Researcher: The target is a hemerythrin from Selenomonadaceae, and the site is a patch of helices and the loop between them. The binder is an 80-residue minibinder.

Target: MAIITWNDEFSVGIPKFDEEHKKLVTMINNLHAAMKEGRGKDTMEELLLSLTKYVNTHFSHEETLMAKYNYPNYEKHKKIHDDFKVKVMEYKCLYDKNLLPANQLLTVLRDWLLKHICDTDRDYGPFLEKHM

Starting binder: SEEALRFLQNIVARLERAVEIPDSEKAFAAVRALLVEIDRWRRENDGKFTAEDRMLIRLVRKILPEQLEMIRERIEAERN

Modeller: All structures and binding changes here come from computation, not measurement. Initially, binder helices 1 and 3 surround target Leu99 with Leu5, Gln9, Val12, Leu56 and Val60. Each variant is built on, and compared with, the best design so far, the reference.

Researcher: Rate L15F/E66D/Q67V as positive, negative, or null for affinity.

Modeller: Negative, by prediction. Binder Glu66 and Gln67 both hydrogen-bond to target Gln104 in the reference. Aspartate has less reach and valine's side chain cannot hydrogen-bond, but the variant has no reliable placement, and the bulkier Phe15 could also matter.

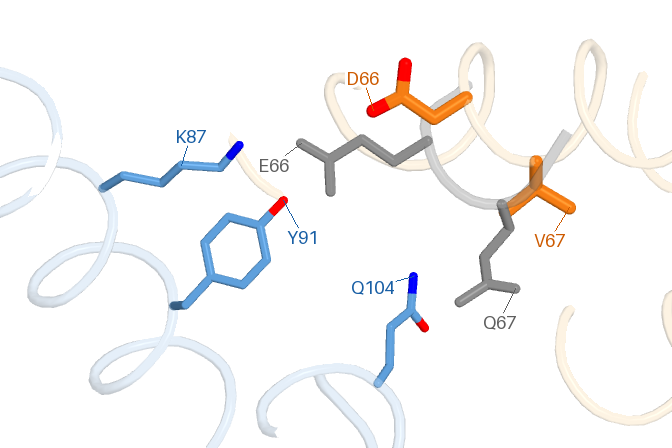
E66D/Q67V near target Lys87, Tyr91 and Gln104, with old side chains gray, new ones orange and target residues blue. In every panel, a dashed line is a polar contact in that particular model; the text goes by what most predictions agree on, which may be fewer bonds.

Researcher: How does L15N/E16D/Q67N compare with the reference?

Modeller: It is predicted to outperform the reference, and replaces it. Binder Asn67 keeps an amide and the hydrogen bond to target Gln104, while Asp16 still rests against target Pro101. Nearby packing shifts, and no single mutation can be credited.

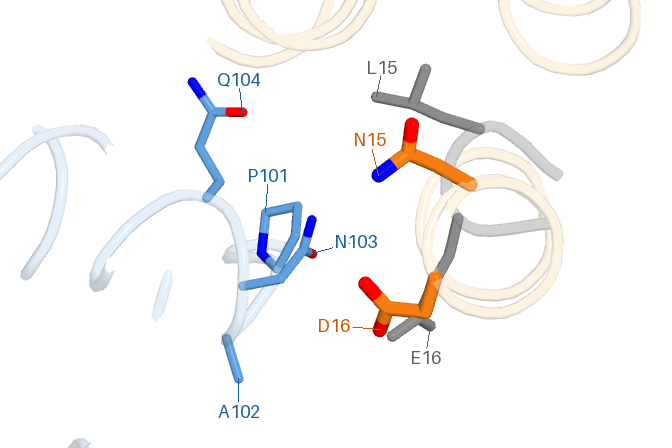
E16D and L15N beside target Pro101, Ala102, Asn103 and Gln104.

Researcher: Sort N15L into stronger binder, weaker binder, or no change.

Modeller: Stronger binder, as modelled, so it is kept. The restored leucine on helix 1 packs against target Pro101, which asparagine only grazes. A nonpolar side chain probably suits the proline ring better.

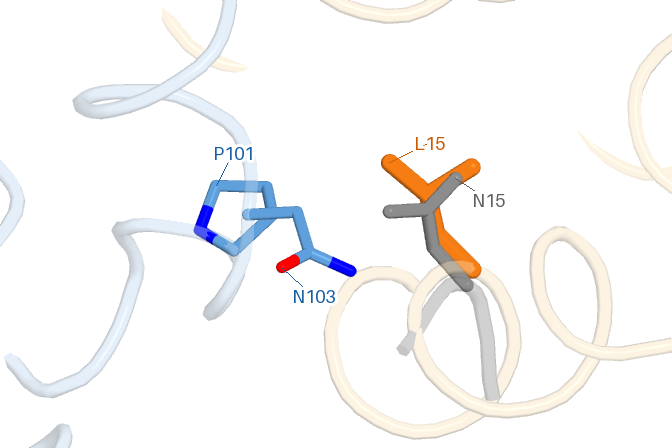
N15L beside target Pro101 and Asn103.

Researcher: Does I63V/E66R strengthen the binder's hold?

Modeller: No, predicted binding gets much weaker. Binder position 66 trades a salt bridge to target Lys87 and a hydrogen bond to Gln104 for a bridge to Asp111. The smaller Val63 meets target Tyr91 instead of Pro101 and Gln104, and helix 1 also loses contacts.

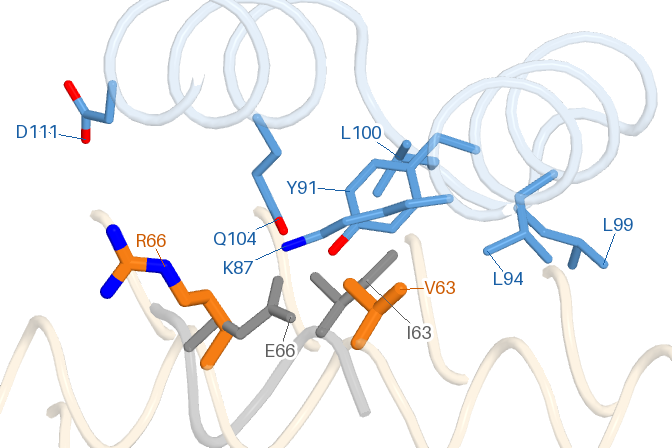
I63V/E66R with target Lys87, Tyr91, Gln104 and Asp111.

Researcher: Does L8Y/Q9M/E66T lose affinity?

Modeller: Yes, a large loss is predicted, with no dependable bound arrangement. Methionine cannot reproduce binder Gln9's hydrogen bond to the backbone of target Lys97, nor threonine Glu66's salt bridge, which may explain it.

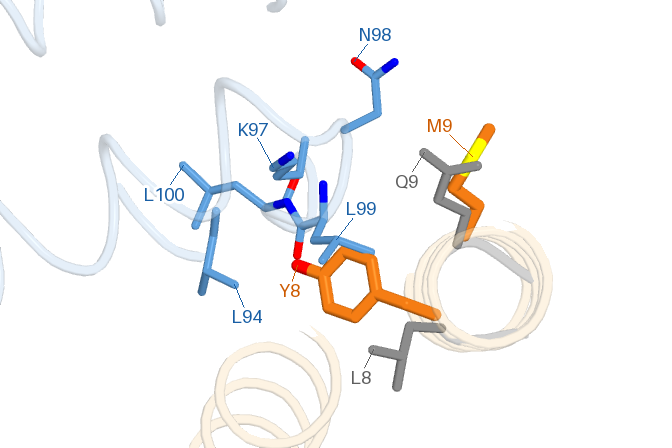
Q9M and L8Y laid onto the earlier design's pose, near target Lys97 and Leu99.

Researcher: Is E20N/V60I/I63V a poorer binder than the reference?

Modeller: Yes, far poorer in the prediction. Binder Ile60 retains target Leu99, but position 20 loses its hydrogen bond to target Asn103, and Val63 hardly reaches the surface. Both variants containing Val63 fare badly, suggesting it is too short, though neither isolates it.

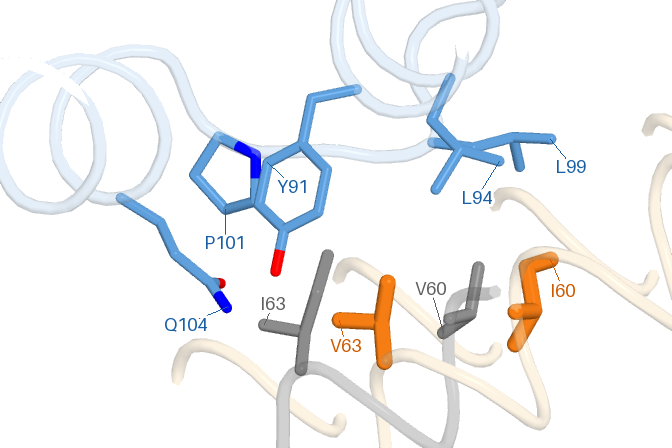
I63V and V60I among target Tyr91, Leu94, Leu99 and Gln104.

Researcher: Is I63M/M70W positive, negative, or null for affinity?

Modeller: Positive, by prediction, and both mutations carry forward. Binder Met63 preserves packing against target Pro101 and Gln104. Where Met70 lies against target Thr107, Trp70 also covers Gln104 and Val108. Its broad ring may outweigh some lost helix 1 contacts, but either mutation could contribute.

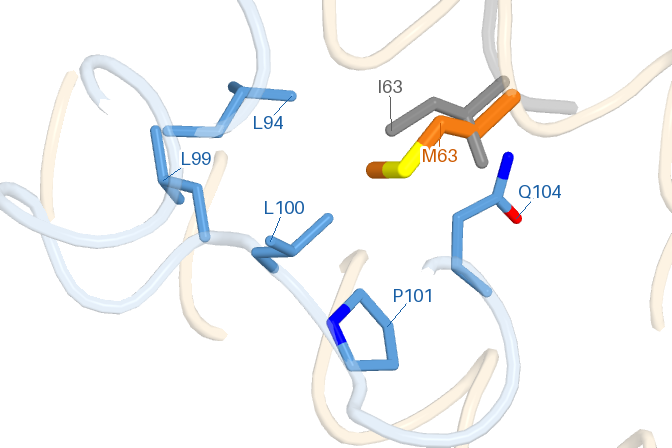
I63M near target Leu99, Pro101 and Gln104.

Researcher: How does L5F/L59V compare with this reference?

Modeller: Its computed affinity falls short. Binder Phe5 adds contact with target Lys97, but the shorter Val59 keeps target Leu94 while losing Glu90. Binder Trp70 also leaves target Gln104 and Val108, so helix 3 may sit less well.

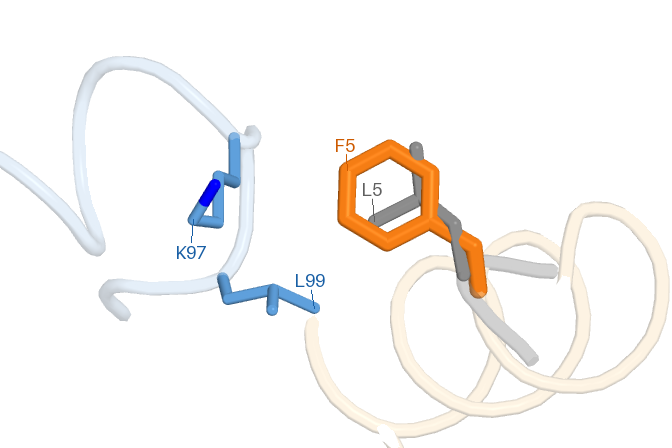
L5F beside target Lys97 and Leu99.

Researcher: Where does V12W/V60F/M63Y belong: stronger, weaker, or unchanged?

Modeller: Much weaker, as modelled. The reference residues fit against target Leu99, Pro101 and Gln104. Three aromatic replacements plausibly overcrowd that region, although the variant cannot be placed with confidence.

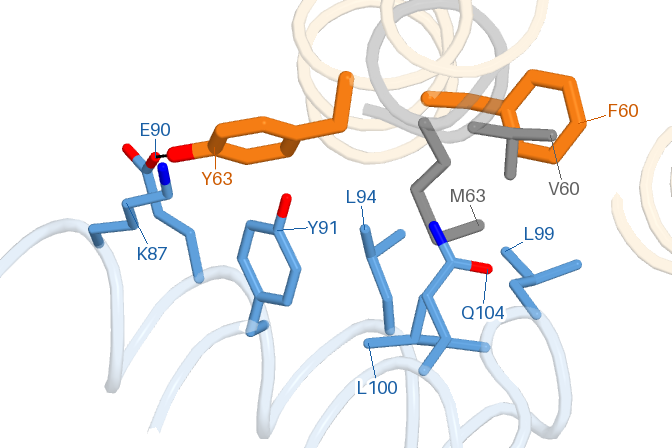
M63Y and V60F near target Tyr91, Leu94, Leu99 and Gln104.

Researcher: Does K62R strengthen binding?

Modeller: No, predicted binding stays roughly level, so Lys62 remains. Either positive side chain on helix 3 bridges to target Glu90 while sitting near the like charge of target Lys87.

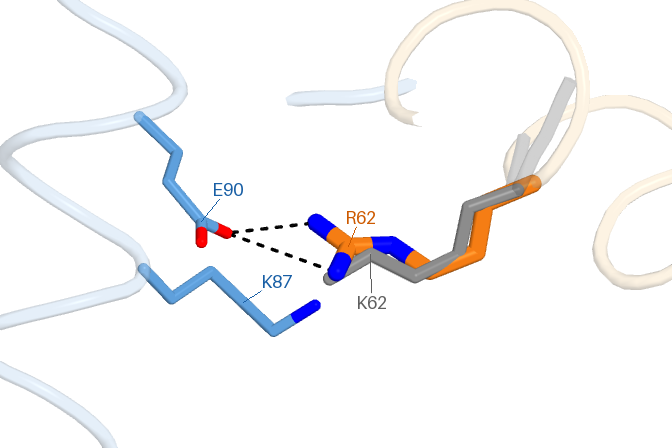
K62R with target Lys87 and Glu90.

Researcher: Does L56V/W70R lose affinity?

Modeller: No, computed affinity is about preserved, and the reference stands. Binder Val56 keeps target Lys97 but loses Leu99. Arg70 keeps target Thr107 and exchanges the ring's other packing for a salt bridge to Asp111, which may compensate.

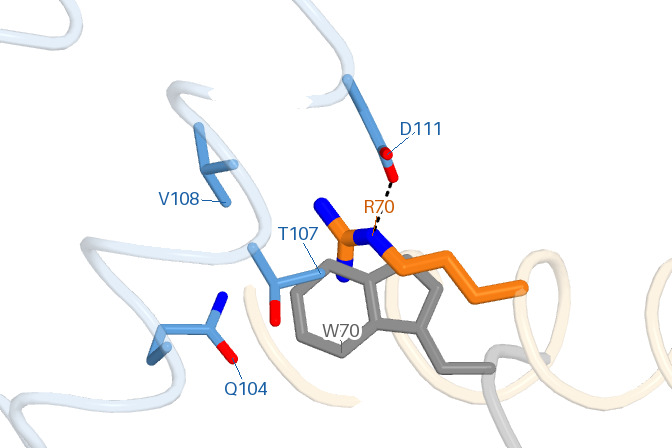
W70R near target Gln104, Thr107, Val108 and Asp111.

Researcher: Is V36I a poorer binder?

Modeller: No, it is predicted to be about equivalent, and is not adopted. Neither side chain at this helix 2 position makes lasting contact with the target.

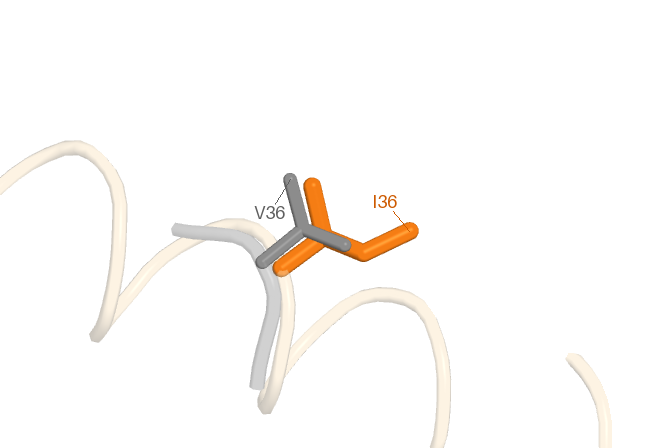
V36I, with no target residue near enough to draw.

Researcher: Rate A27R as positive, negative, or null.

Modeller: Strongly negative, by prediction. Neither alanine nor arginine at this helix 2 position steadily touches the target, and binder Glu20 even gains a hydrogen bond to target Asn103. The contacts do not explain the loss.

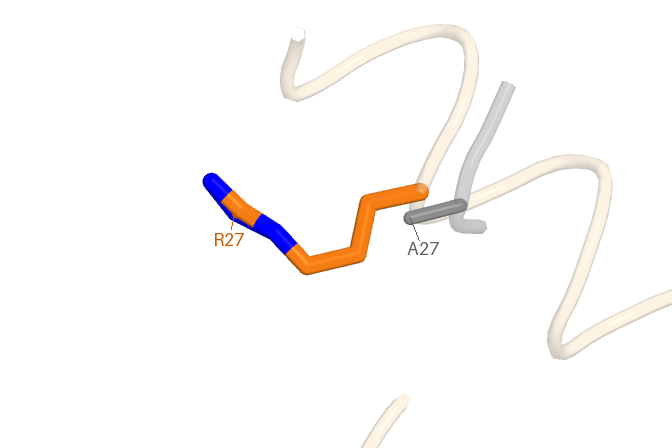
A27R, with no target residue close enough to show.

Researcher: How does L5V compare with the reference?

Modeller: It matches closely in modelled affinity, so Leu5 stays. Valine only brushes target Leu99, but binder Leu8 now packs there and Gln9 meets target Asn98, perhaps making up the difference.

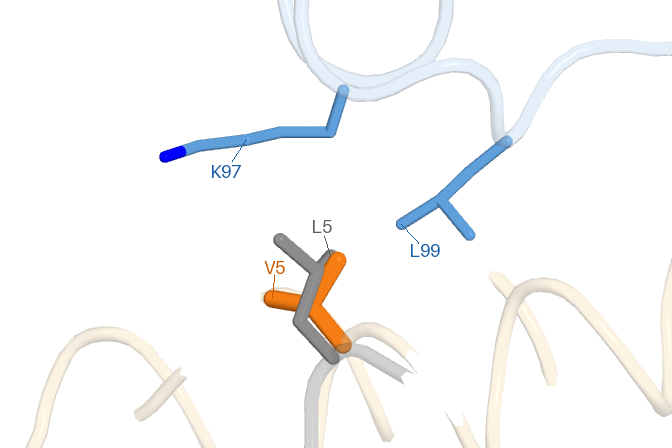
L5V beside target Lys97 and Leu99.

Researcher: Sort L8Q/L59M into stronger, weaker, or no change.

Modeller: No appreciable change is predicted, and neither is kept. Binder position 8 still only skims target Leu99. Met59 retains leucine's contacts with target Glu90 and Leu94 and adds Cys93, without evident benefit.

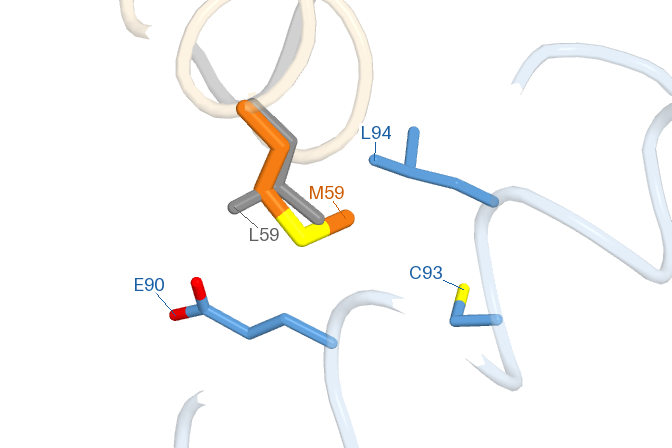
L59M with target Glu90, Cys93 and Leu94.

Researcher: Does L5M/L59R/M63H strengthen the hold?

Modeller: No, binding is expected to weaken greatly. Binder Met5 adds target Lys97, and His63 hydrogen-bonds to the backbone of target Leu99. However, Arg59 loses target Glu90, and Trp70 loses target Gln104 and Val108. Burying polar groups at 59 and 63 may cost more than a hydrogen bond repays.

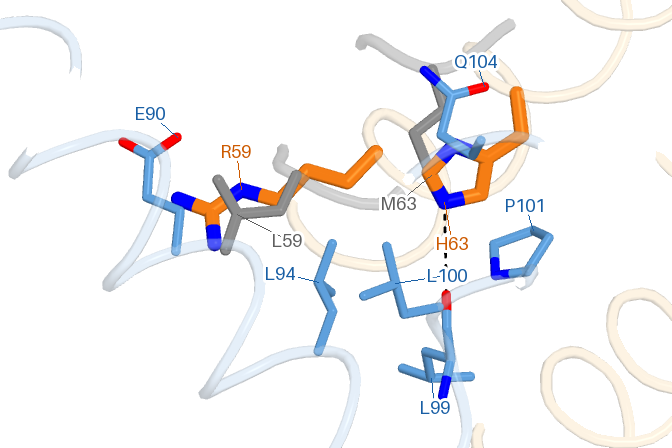
M63H and L59R among target Glu90, Leu94, Leu99 and Pro101.

Researcher: Does L8Y alone lose affinity?

Modeller: Yes, predicted affinity drops. Tyrosine packs against target Leu99, which binder Leu8 scarcely reaches, and binder Trp70 gains a hydrogen bond to target Asp111. These added contacts leave the decline unexplained.

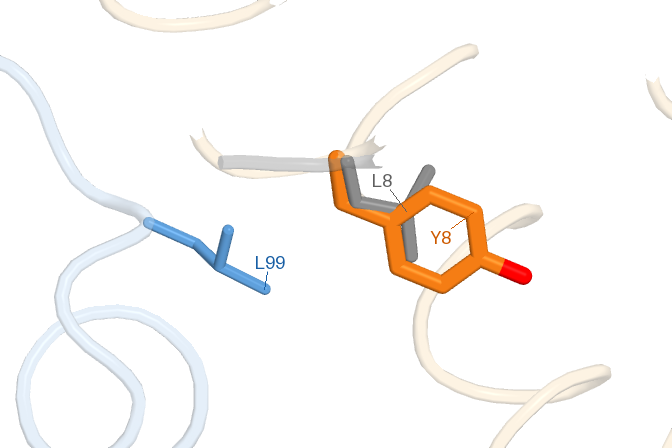
L8Y beside target Leu99.

Researcher: Which design is best overall?

Modeller: The one carrying E16D/I63M/Q67N/M70W. It is predicted to bind far better than the start, with a confidently modelled interface.

Final binder: SEEALRFLQNIVARLDRAVEIPDSEKAFAAVRALLVEIDRWRRENDGKFTAEDRMLIRLVRKMLPENLEWIRERIEAERN

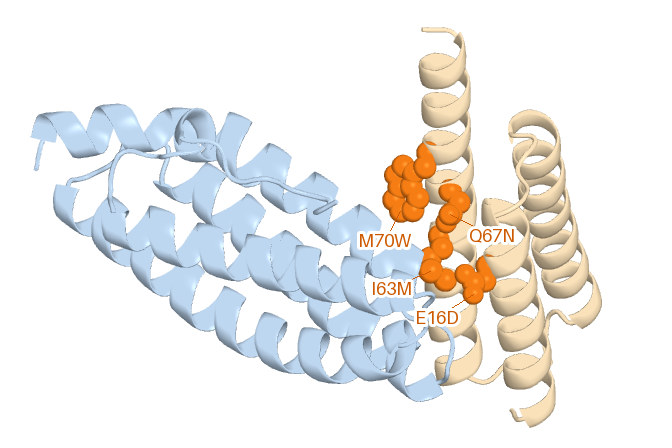
The final complex, with the target pale blue, the binder pale orange and side chains differing from the start as orange spheres.

Researcher: What does this target want from a binder?

Modeller: The predictions favor moderately sized nonpolar side chains around target Leu94, Leu99 and Pro101, supplied by binder Leu5, Val12, Leu56, Leu59, Val60 and Met63. They also prefer leucine to asparagine at 15. At 70, tryptophan covers target Gln104, Thr107 and Val108, though arginine is tolerated alongside L56V.

Around that core, they favor polar partners: binder Gln9 and Glu52 for target Lys97, a positive residue at 62 for target Glu90, and binder Glu66 and Asn67 for target Gln104.

They disfavor Tyr8 and Arg27 individually. On the less direct evidence of combined mutations, they also discourage replacing Glu66, shortening 63 to valine, making 59 and 63 polar, or loading 12, 60 and 63 with aromatic rings.